# Nanobody mutations against a Muribaculum intestinale protein

The target was a glycoside hydrolase family 20 zincin-like fold domain-containing protein from Muribaculum intestinale.

Target sequence, possibly a single domain of the protein: MQGQITLVRDGKPQSRIVVNSDSPVDRRAADLLQDFVGRISDAKLPVVESKKLKKGDVVIGQGSTEGLTEDGFRLADGDGILYISSGGDKGTFNGVVQLLEDYLGVQYYAADAEDESLQFIVYNHF

Starting nanobody, numbered sequentially along the chain: EVQLVESGGGLVQAGGSLRLSCVASGISVSSSLLAWYRQPPGNERDWVATIIRRRTIYADSVKGRFTVSRDNAKNTLYLQMNSLEPEDTATYYCWDFQNNIWGQGTLVTVSS

Predicted structure:
């Protein structure tokens, strides 16, 4: 199922970045997402630990890994929550890189100052 | 071991141009997330530009004047700086986000 996740609306964070693991790669992936969104929107998405997920969350290091190779990753929407998962220990960083590159290829260069919404089209990547 | 070495800095008059180089070893510039930062004298490092695979984003203060490019054969990232202003005076750094490695920097001085 493809969906759209809004990270920032009208200059305000709409998402949390959720990392519940001790993985250094998951932490670097969260840092990348926070940094990049901050630079293009001036909004700082909070990075949190939370077992209680909510709509708008970007969850790094959780989600289905079925069918993924060791270096593979998945970007999947579940009820308004974006899951970034990996078949191995490095894929979540690459998943965030892919998310940001896809955003830039579709949305970033068309935006103006009044349109501060960030939206992504979610898909699987192996 | 990852290393980044900047070069090409110098003294240039306002309105002039300068191209900085960042030579990488231990990583490939074609597949890495790299950024340019600058540190004006007595100030914190300011973000200049980030290259993420085939896309580049720029700070508003340099957009339209600075261009990032790379030469994969030389494993080198470039920052082409045009229409330089005295406010562009800074030490310029190249940064590898994934490994958190900085180069040593190259000084650019823009005289009025």
């Amino acid at each position: 199922m493809q969906g759209q996740i809004t990270l920032v609306r009208d200059g305000k964070p709409q998402s949390r970045i959720v990392v519940n693991s001790d993985s250094p790669v998951d932490r670097r992936a969260a840092d990348l997402l926070q940094d990049f969104v901050g630079r293009i929107s001036d909004a700082k998405l909070p990075v949190v630990e939370s077992k209680k997920l909510k709509k708008g969350d970007v969850v790094i290091g959780q989600g289905s890994t079925e069918g993924l190779t060791e270096d593979g990753f998945r970007l999947a929407d579940g009820d308004g929550i974006l899951y970034i998962s990996s078949g191995g220990d490095k894929g979540t960083f690459n998943g965030v890189v892919q998310l940001l590159e896809d955003y830039l290829g579709v949305q970033y260069y068309a935006a103006d100052a009044e349109d501060e919404s960030l939206q992504f089209i979610v898909y699987n990547h192996f | 071991e990852v290393q980044l070495v900047e070069s090409g800095g110098g003294l240039v008059q306002a309105g002039g141009s300068l191209r900085l180089s960042c030579v990488a070893s231990g990583i490939s510039v074609s597949s890495s997330l790299l950024a340019w930062y600058r540190q004006p004298p007595g100030n914190e490092r300011d973000w200049v530009a980030t290259i993420i695979r085939r896309r580049t984003i720029y700070a508003d203060s340099v957009k339209g004047r600075f261009t990032v490019s790379r030469d994969n054969a030389k494993n080198t990232l470039y920052l082409q700086m045009n229409s330089l202003e005295p406010e562009d005076t800074a030490t310029y750094y190249c940064w590898d986000f994934q490994n958190n490695i900085w180069g040593q920097g190259t000084l650019v001085t823009v005289s009025s």

All structures and binding changes described here were predicted by computation, and none was measured.

## R53W in CDR2

R53W was predicted to bind worse than the starting nanobody, which served as the first reference. The binder's R53 had lain against target V97 and E101, with a hydrogen bond to target Q98 and a salt bridge to E101. Tryptophan cannot form that salt bridge, which may have mattered in this setting, but the mutant had no reliable pose from which to judge.

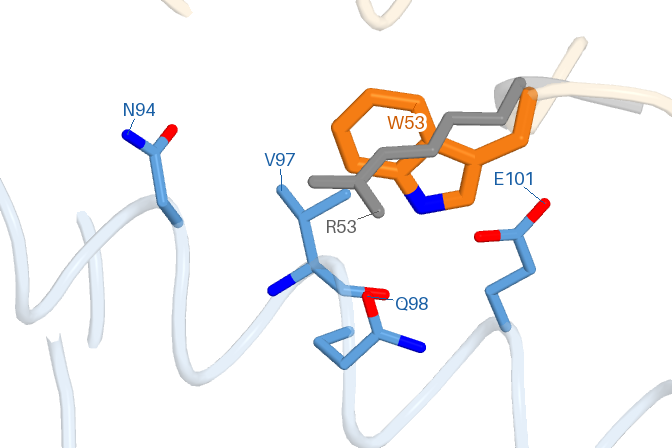
R53W laid onto the reference pose near target N94, V97, Q98 and E101, with the old side chain gray, the new one orange and target residues blue, as in all the close-ups. Only one of the repeated predictions is pictured each time, with dashes for its possible hydrogen bonds; the text follows the consensus of the predictions, so the two can differ.

## F97Y in CDR3

F97Y was predicted to be tolerated, with no clear gain, and the reference stayed. The binder's F97 had nestled among target R28, D31, L32, D35 and F93, with a backbone hydrogen bond to R28. Tyrosine kept that bond and the L32 contact, reached F36 and hydrogen-bonded to D35, but gave up the other packing. Binder T50 and R55 also picked up contacts with target F36 and Y108, respectively. The gains and losses apparently balanced.

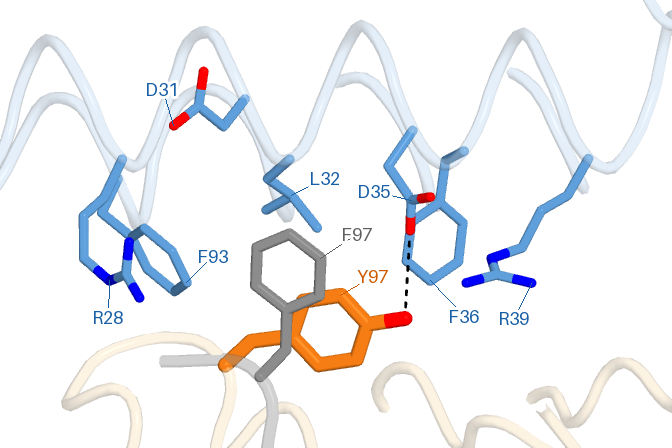
F97Y with target R28, D31, L32, D35, F36, R39 and F93.

## I52L in CDR2

I52L was expected to enhance affinity greatly and became the reference. Isoleucine had touched target V97 and L100, whereas leucine contacted F36, L100 and E101. Leucine branches one carbon farther from the backbone, which probably suited the hydrophobic surface between F36 and L100.

The neighboring binder residues adjusted too. T50 met target F36, R54 gained a salt bridge to D102, and R55 hydrogen-bonded to the L100 backbone, while R53 lost its salt bridge to E101 and I57 left L104. The benefit may therefore have come from the seating of the whole loop.

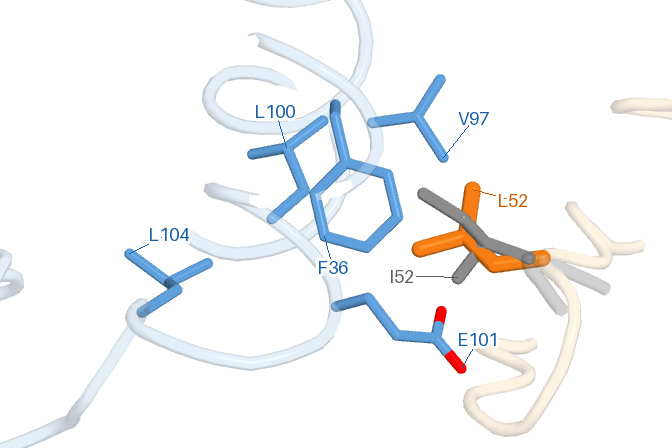
I52L with target F36, V97, L100, E101 and L104.

## L33I in CDR1

L33I was predicted to improve binding and was carried forward alongside I52L. Leucine had rested on target L32, while isoleucine lay against F93 and V97 instead. With size and hydrophobicity essentially unchanged, the likely explanation was shape, as branching next to the backbone let the side chain meet a different nonpolar patch.

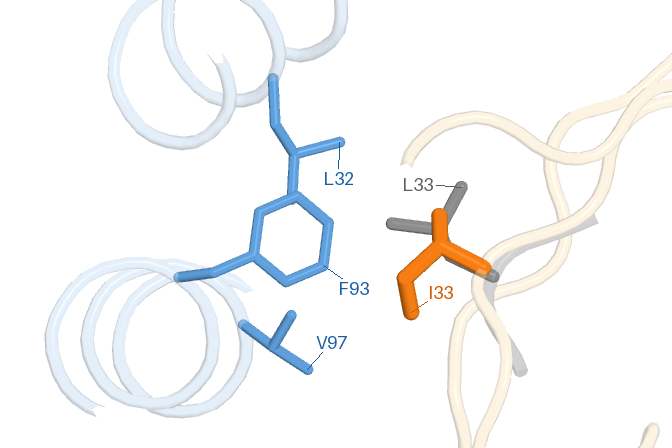
L33I with target L32, F93 and V97.

## I33F in CDR1

I33F was predicted to be severely damaging and was dropped. Where isoleucine had fitted against target F93 and V97, phenylalanine gave no dependable model of the complex. A rigid ring may have been too bulky for the site, though no contacts were available to confirm this.

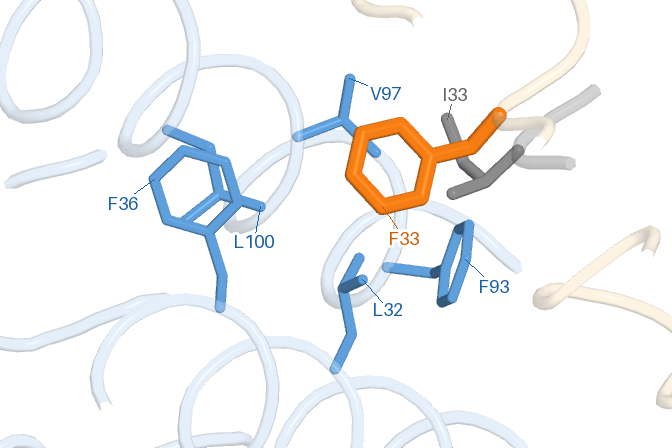
I33F with target L32, F36, F93, V97 and L100.

## R54K in CDR2

R54K was about level with the reference by the score and was not adopted. The binder's R54 had formed salt bridges to target E101 and D102 and a backbone hydrogen bond to E101. Lysine retained the backbone bond and the D102 bridge, and lay against E101 without the charge pairing. Arginine's particular reach across both acids thus seemed dispensable.

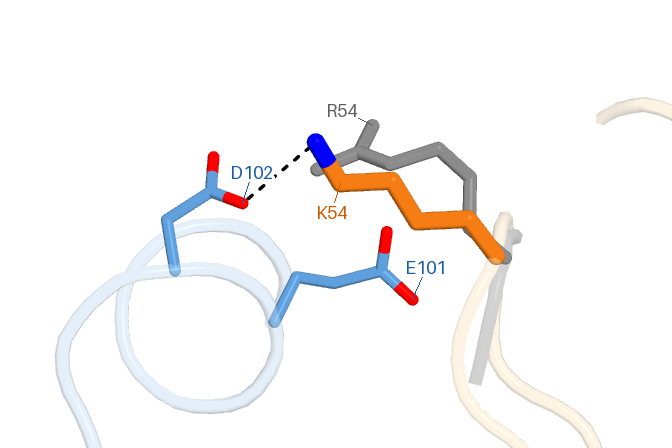
R54K with target E101 and D102.

## T50L in CDR2

T50L was expected to reduce affinity sharply, so threonine stayed. Both side chains touched target F36. With leucine, binder R54 and R55 gained packing against target E101, but binder F97 lost contact with target F93. The larger residue may have disturbed the fit nearby, although these modest changes did not fully explain so large a drop.

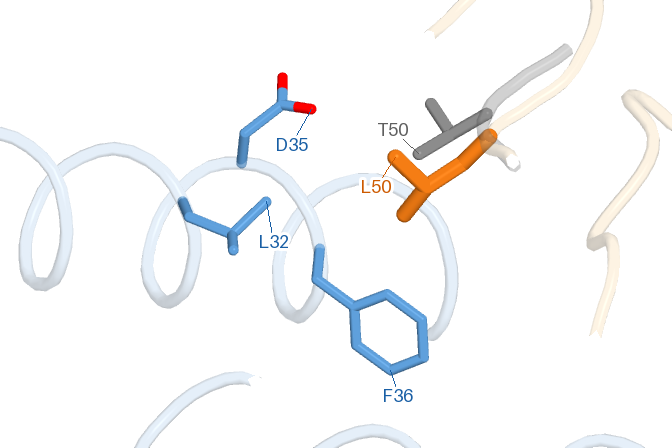
T50L with target L32, D35 and F36.

## L52K in CDR2

L52K was predicted to bind far worse and was discarded. The binder's L52 had contacted target F36, L100 and E101, and the lysine mutant could not be placed with confidence. Despite the nearby glutamate, putting a charge against F36 and L100 would probably cost more in lost hydration than a salt bridge could repay.

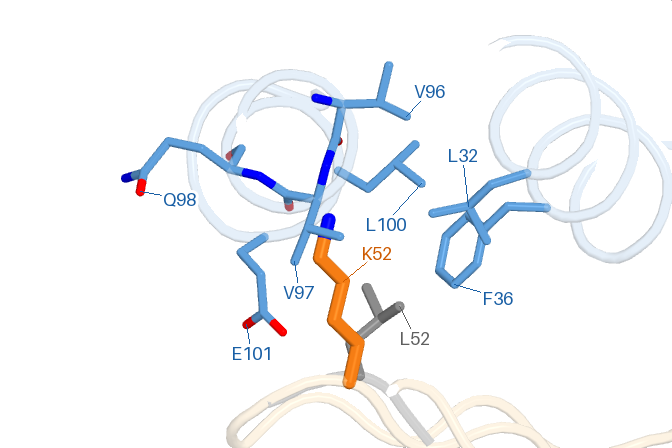
L52K laid onto the reference pose, with target L32, F36, V96, V97, Q98, L100 and E101.

## R53Y in CDR2

R53Y left predicted binding essentially unchanged, and the reference stood. By this stage the binder's R53 hydrogen-bonded to target N94, touched V97 and made a backbone hydrogen bond to E101. Tyrosine reproduced all of these. Binder R54 and R55 gained contact with target E101, while T50 lost F36. With no salt bridge left to preserve, position 53 apparently did not need a positive charge.

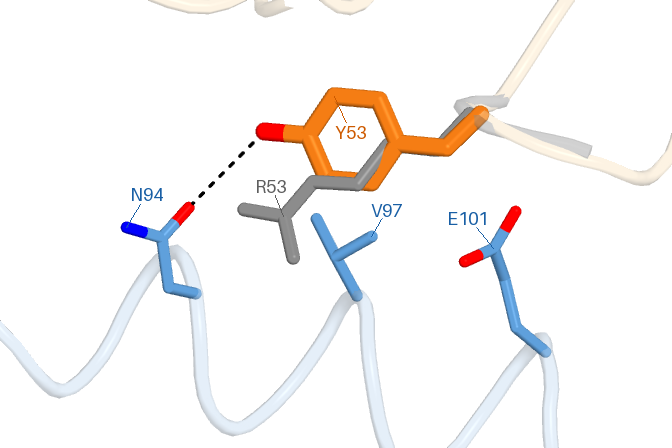
R53Y with target N94, V97 and E101.

## I57Y in CDR2

I57Y was predicted to impair binding severely and was not kept. The binder's I57 had sat against target F36, R39 and I40. Tyrosine kept F36 but otherwise turned to L104 and a hydrogen bond with the L100 backbone. Binder R54 and R55 also made new contacts with target E101. The added polar interactions seemed a poor exchange for the compact fit of isoleucine beside F36 and I40.

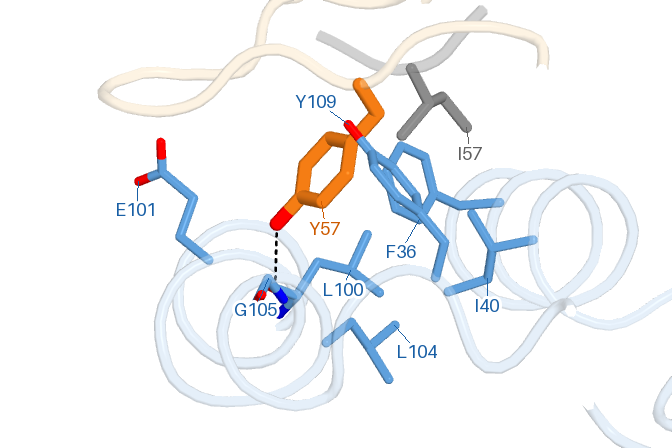
I57Y with target F36, I40, L100, E101, L104, G105 and Y109.

## R55K in CDR2

R55K was predicted to be tolerated but offered no advantage, so arginine remained. Like the binder's R55, lysine hydrogen-bonded to the target L100 backbone and used its own backbone to bond to E101. It exchanged packing on F36 for packing on E101, and binder T50 also lost F36. Preserving the hydrogen bonds may have been enough.

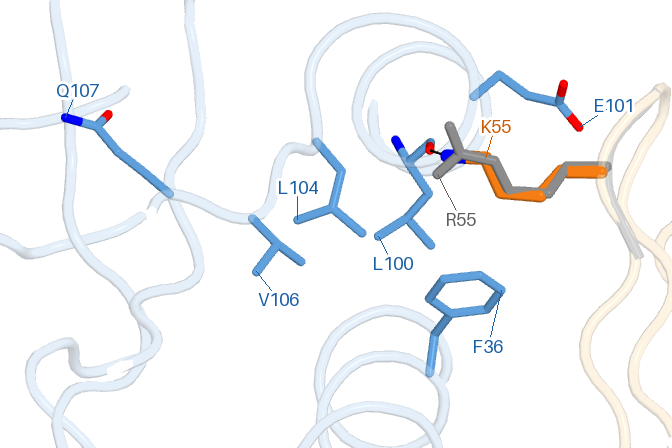
R55K with target F36, L100, E101, L104, V106 and Q107.

## I33Y in CDR1

I33Y was far inferior by the score and was set aside. Tyrosine kept isoleucine's contacts with target F93 and V97 and added a hydrogen bond to N94, but the nanobody shifted on the target. Binder R53 bonded to target Q98 and E101, and R55 moved its hydrogen bond from the L100 backbone to that of E101. Meanwhile, binder L52 lost target F36 and I57 lost R39. Together with I33F, this suggested that a ring at position 33 could not fit without unseating other parts of the interface.

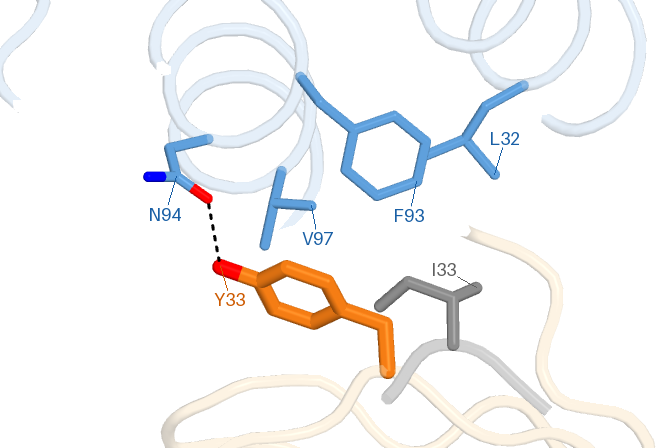
I33Y with target L32, F93, N94 and V97.

## R54S in CDR2

R54S was predicted to bind about as well as the reference, which was retained. Serine gave up the salt bridges to target E101 and D102, but kept the backbone hydrogen bond to E101 and made another hydrogen bond to that residue. Since arginine, lysine and serine all fared alike, the shared backbone interaction may have mattered more than charge. Salt bridges often contribute little where water competes for both partners.

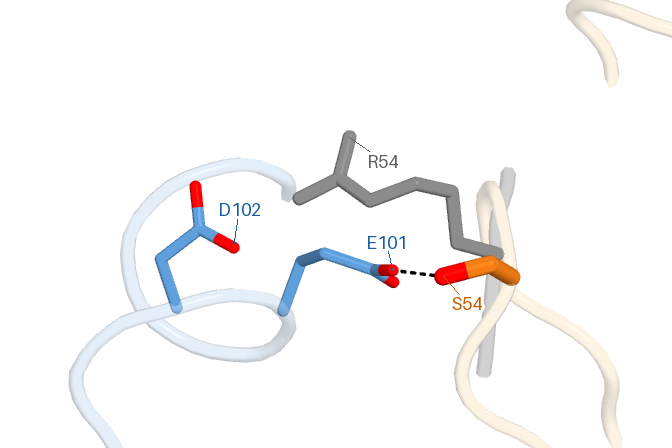
R54S with target E101 and D102.

## F97N in CDR3

F97N was expected to reduce affinity substantially and was rejected. The binder's F97 had covered target R28, D31, L32, D35 and F93, but asparagine only grazed R28, L32 and F93 and lacked the backbone bond to R28. Binder T50 and I57 lost target F36 and R39, respectively, while R53 gained a bond to target Q98 and R54 a contact with E101. Given that tyrosine had been tolerated, the site appeared to need the broad surface of a ring.

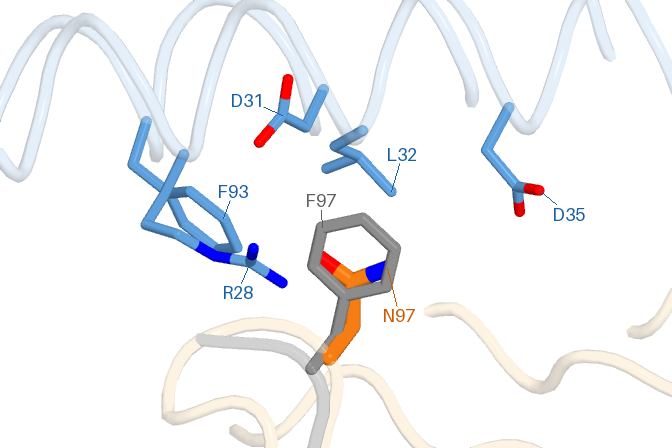
F97N with target R28, D31, L32, D35 and F93.

## L52F in CDR2

L52F was predicted to be highly damaging, and leucine stayed. Phenylalanine kept the contacts with target F36, L100 and E101 and extended to L104. Around it, however, binder T50 lost target F36, R55 lost its bond to the L100 backbone, and I57 lost R39. The ring probably gained its extra reach by crowding the rest of the loop out of place.

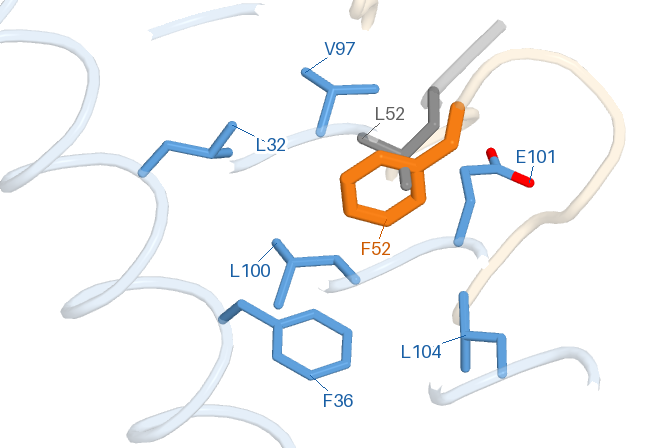
L52F with target L32, F36, V97, L100, E101 and L104.

## L52P in CDR2

L52P was predicted to bind much worse and was not carried forward. No trustworthy pose emerged to compare with leucine's fit against target F36, L100 and E101. Proline is shorter, restricts the backbone and lacks an amide hydrogen, so it may have both left a gap and distorted CDR2.

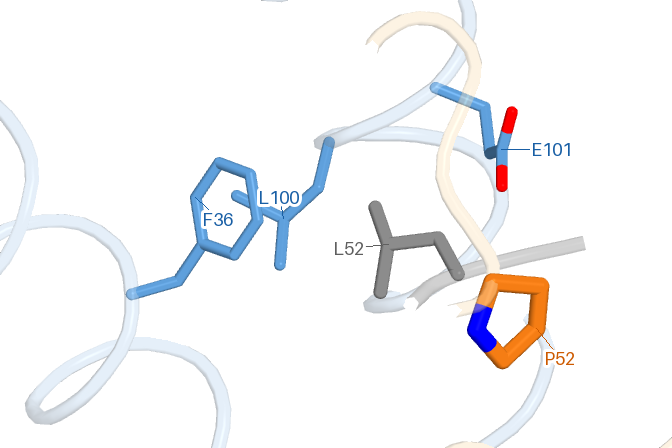
L52P laid onto the reference pose, with target F36, L100 and E101.

## R53W in CDR2, with L33I and I52L

R53W was predicted to be advantageous in this background and became the reference. Tryptophan gave up arginine's hydrogen bond to target N94 but spread across N94, V97, Q98 and E101, keeping the backbone bond to E101. Binder R54 gained packing on target E101, and T50 lost F36. The indole's larger face may explain why it helped where tyrosine had not.

The same mutation had been predicted to impair binding in the starting nanobody. There it removed a salt bridge to target E101, which had since disappeared with I52L, so arginine plausibly had less to offer now. Tryptophan was not tried with I52L or L33I alone, leaving open which one enabled the gain.

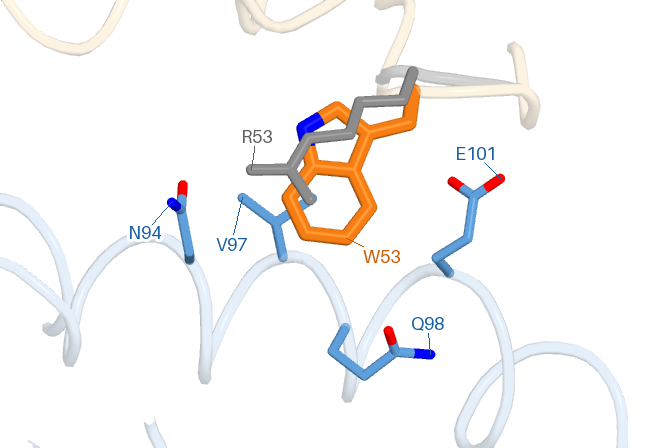
R53W with target N94, V97, Q98 and E101.

## What the predictions favored on this target

The best design combined L33I, I52L and R53W. It was predicted to bind far better than the starting nanobody, with a confidently modelled interface.

Final sequence: EVQLVESGGGLVQAGGSLRLSCVASGISVSSSILAWYRQPPGNERDWVATILWRRTIYADSVKGRFTVSRDNAKNTLYLQMNSLEPEDTATYYCWDFQNNIWGQGTLVTVSS

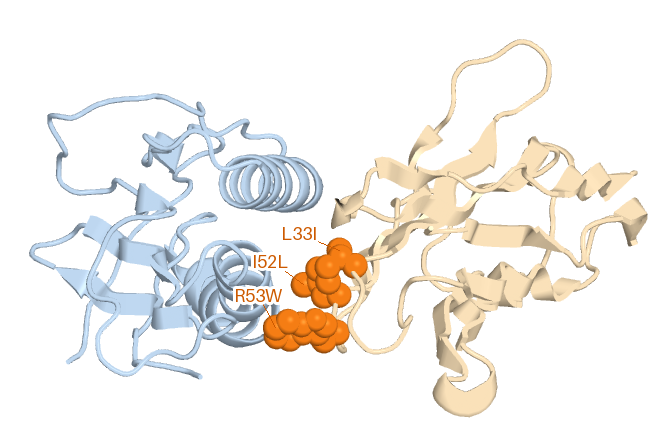
The whole final complex, with the target pale blue, the binder pale orange and the side chains that differ from the start as orange spheres.

The predictions favored closely fitted aliphatic side chains against the hydrophobic parts of the target's helices: binder I33 on target F93 and V97, L52 on F36 and L100, and I57 on F36 and I40. Shape mattered enough that leucine and isoleucine were not interchangeable at 33 or 52. Aromatic rings were favored at binder position 97, over target R28 to D35 and F93, and at 53, where tryptophan covered target N94 to E101 once I33 and L52 were in place.

Binder positions 54 and 55 were more forgiving, with every tested replacement preserving the backbone hydrogen bond to target E101. Binder Y37 and W47 met target R39, and binder Q98 touched target F93, but their importance went untested.

The predictions argued against rings at binder positions 33, 52 and 57, lysine or proline at 52, leucine at 50, and a small polar residue such as asparagine at 97. Above all, they favored side chains that filled their own sites without displacing their neighbors, since an extra hydrogen bond or contact did not rescue a poor fit.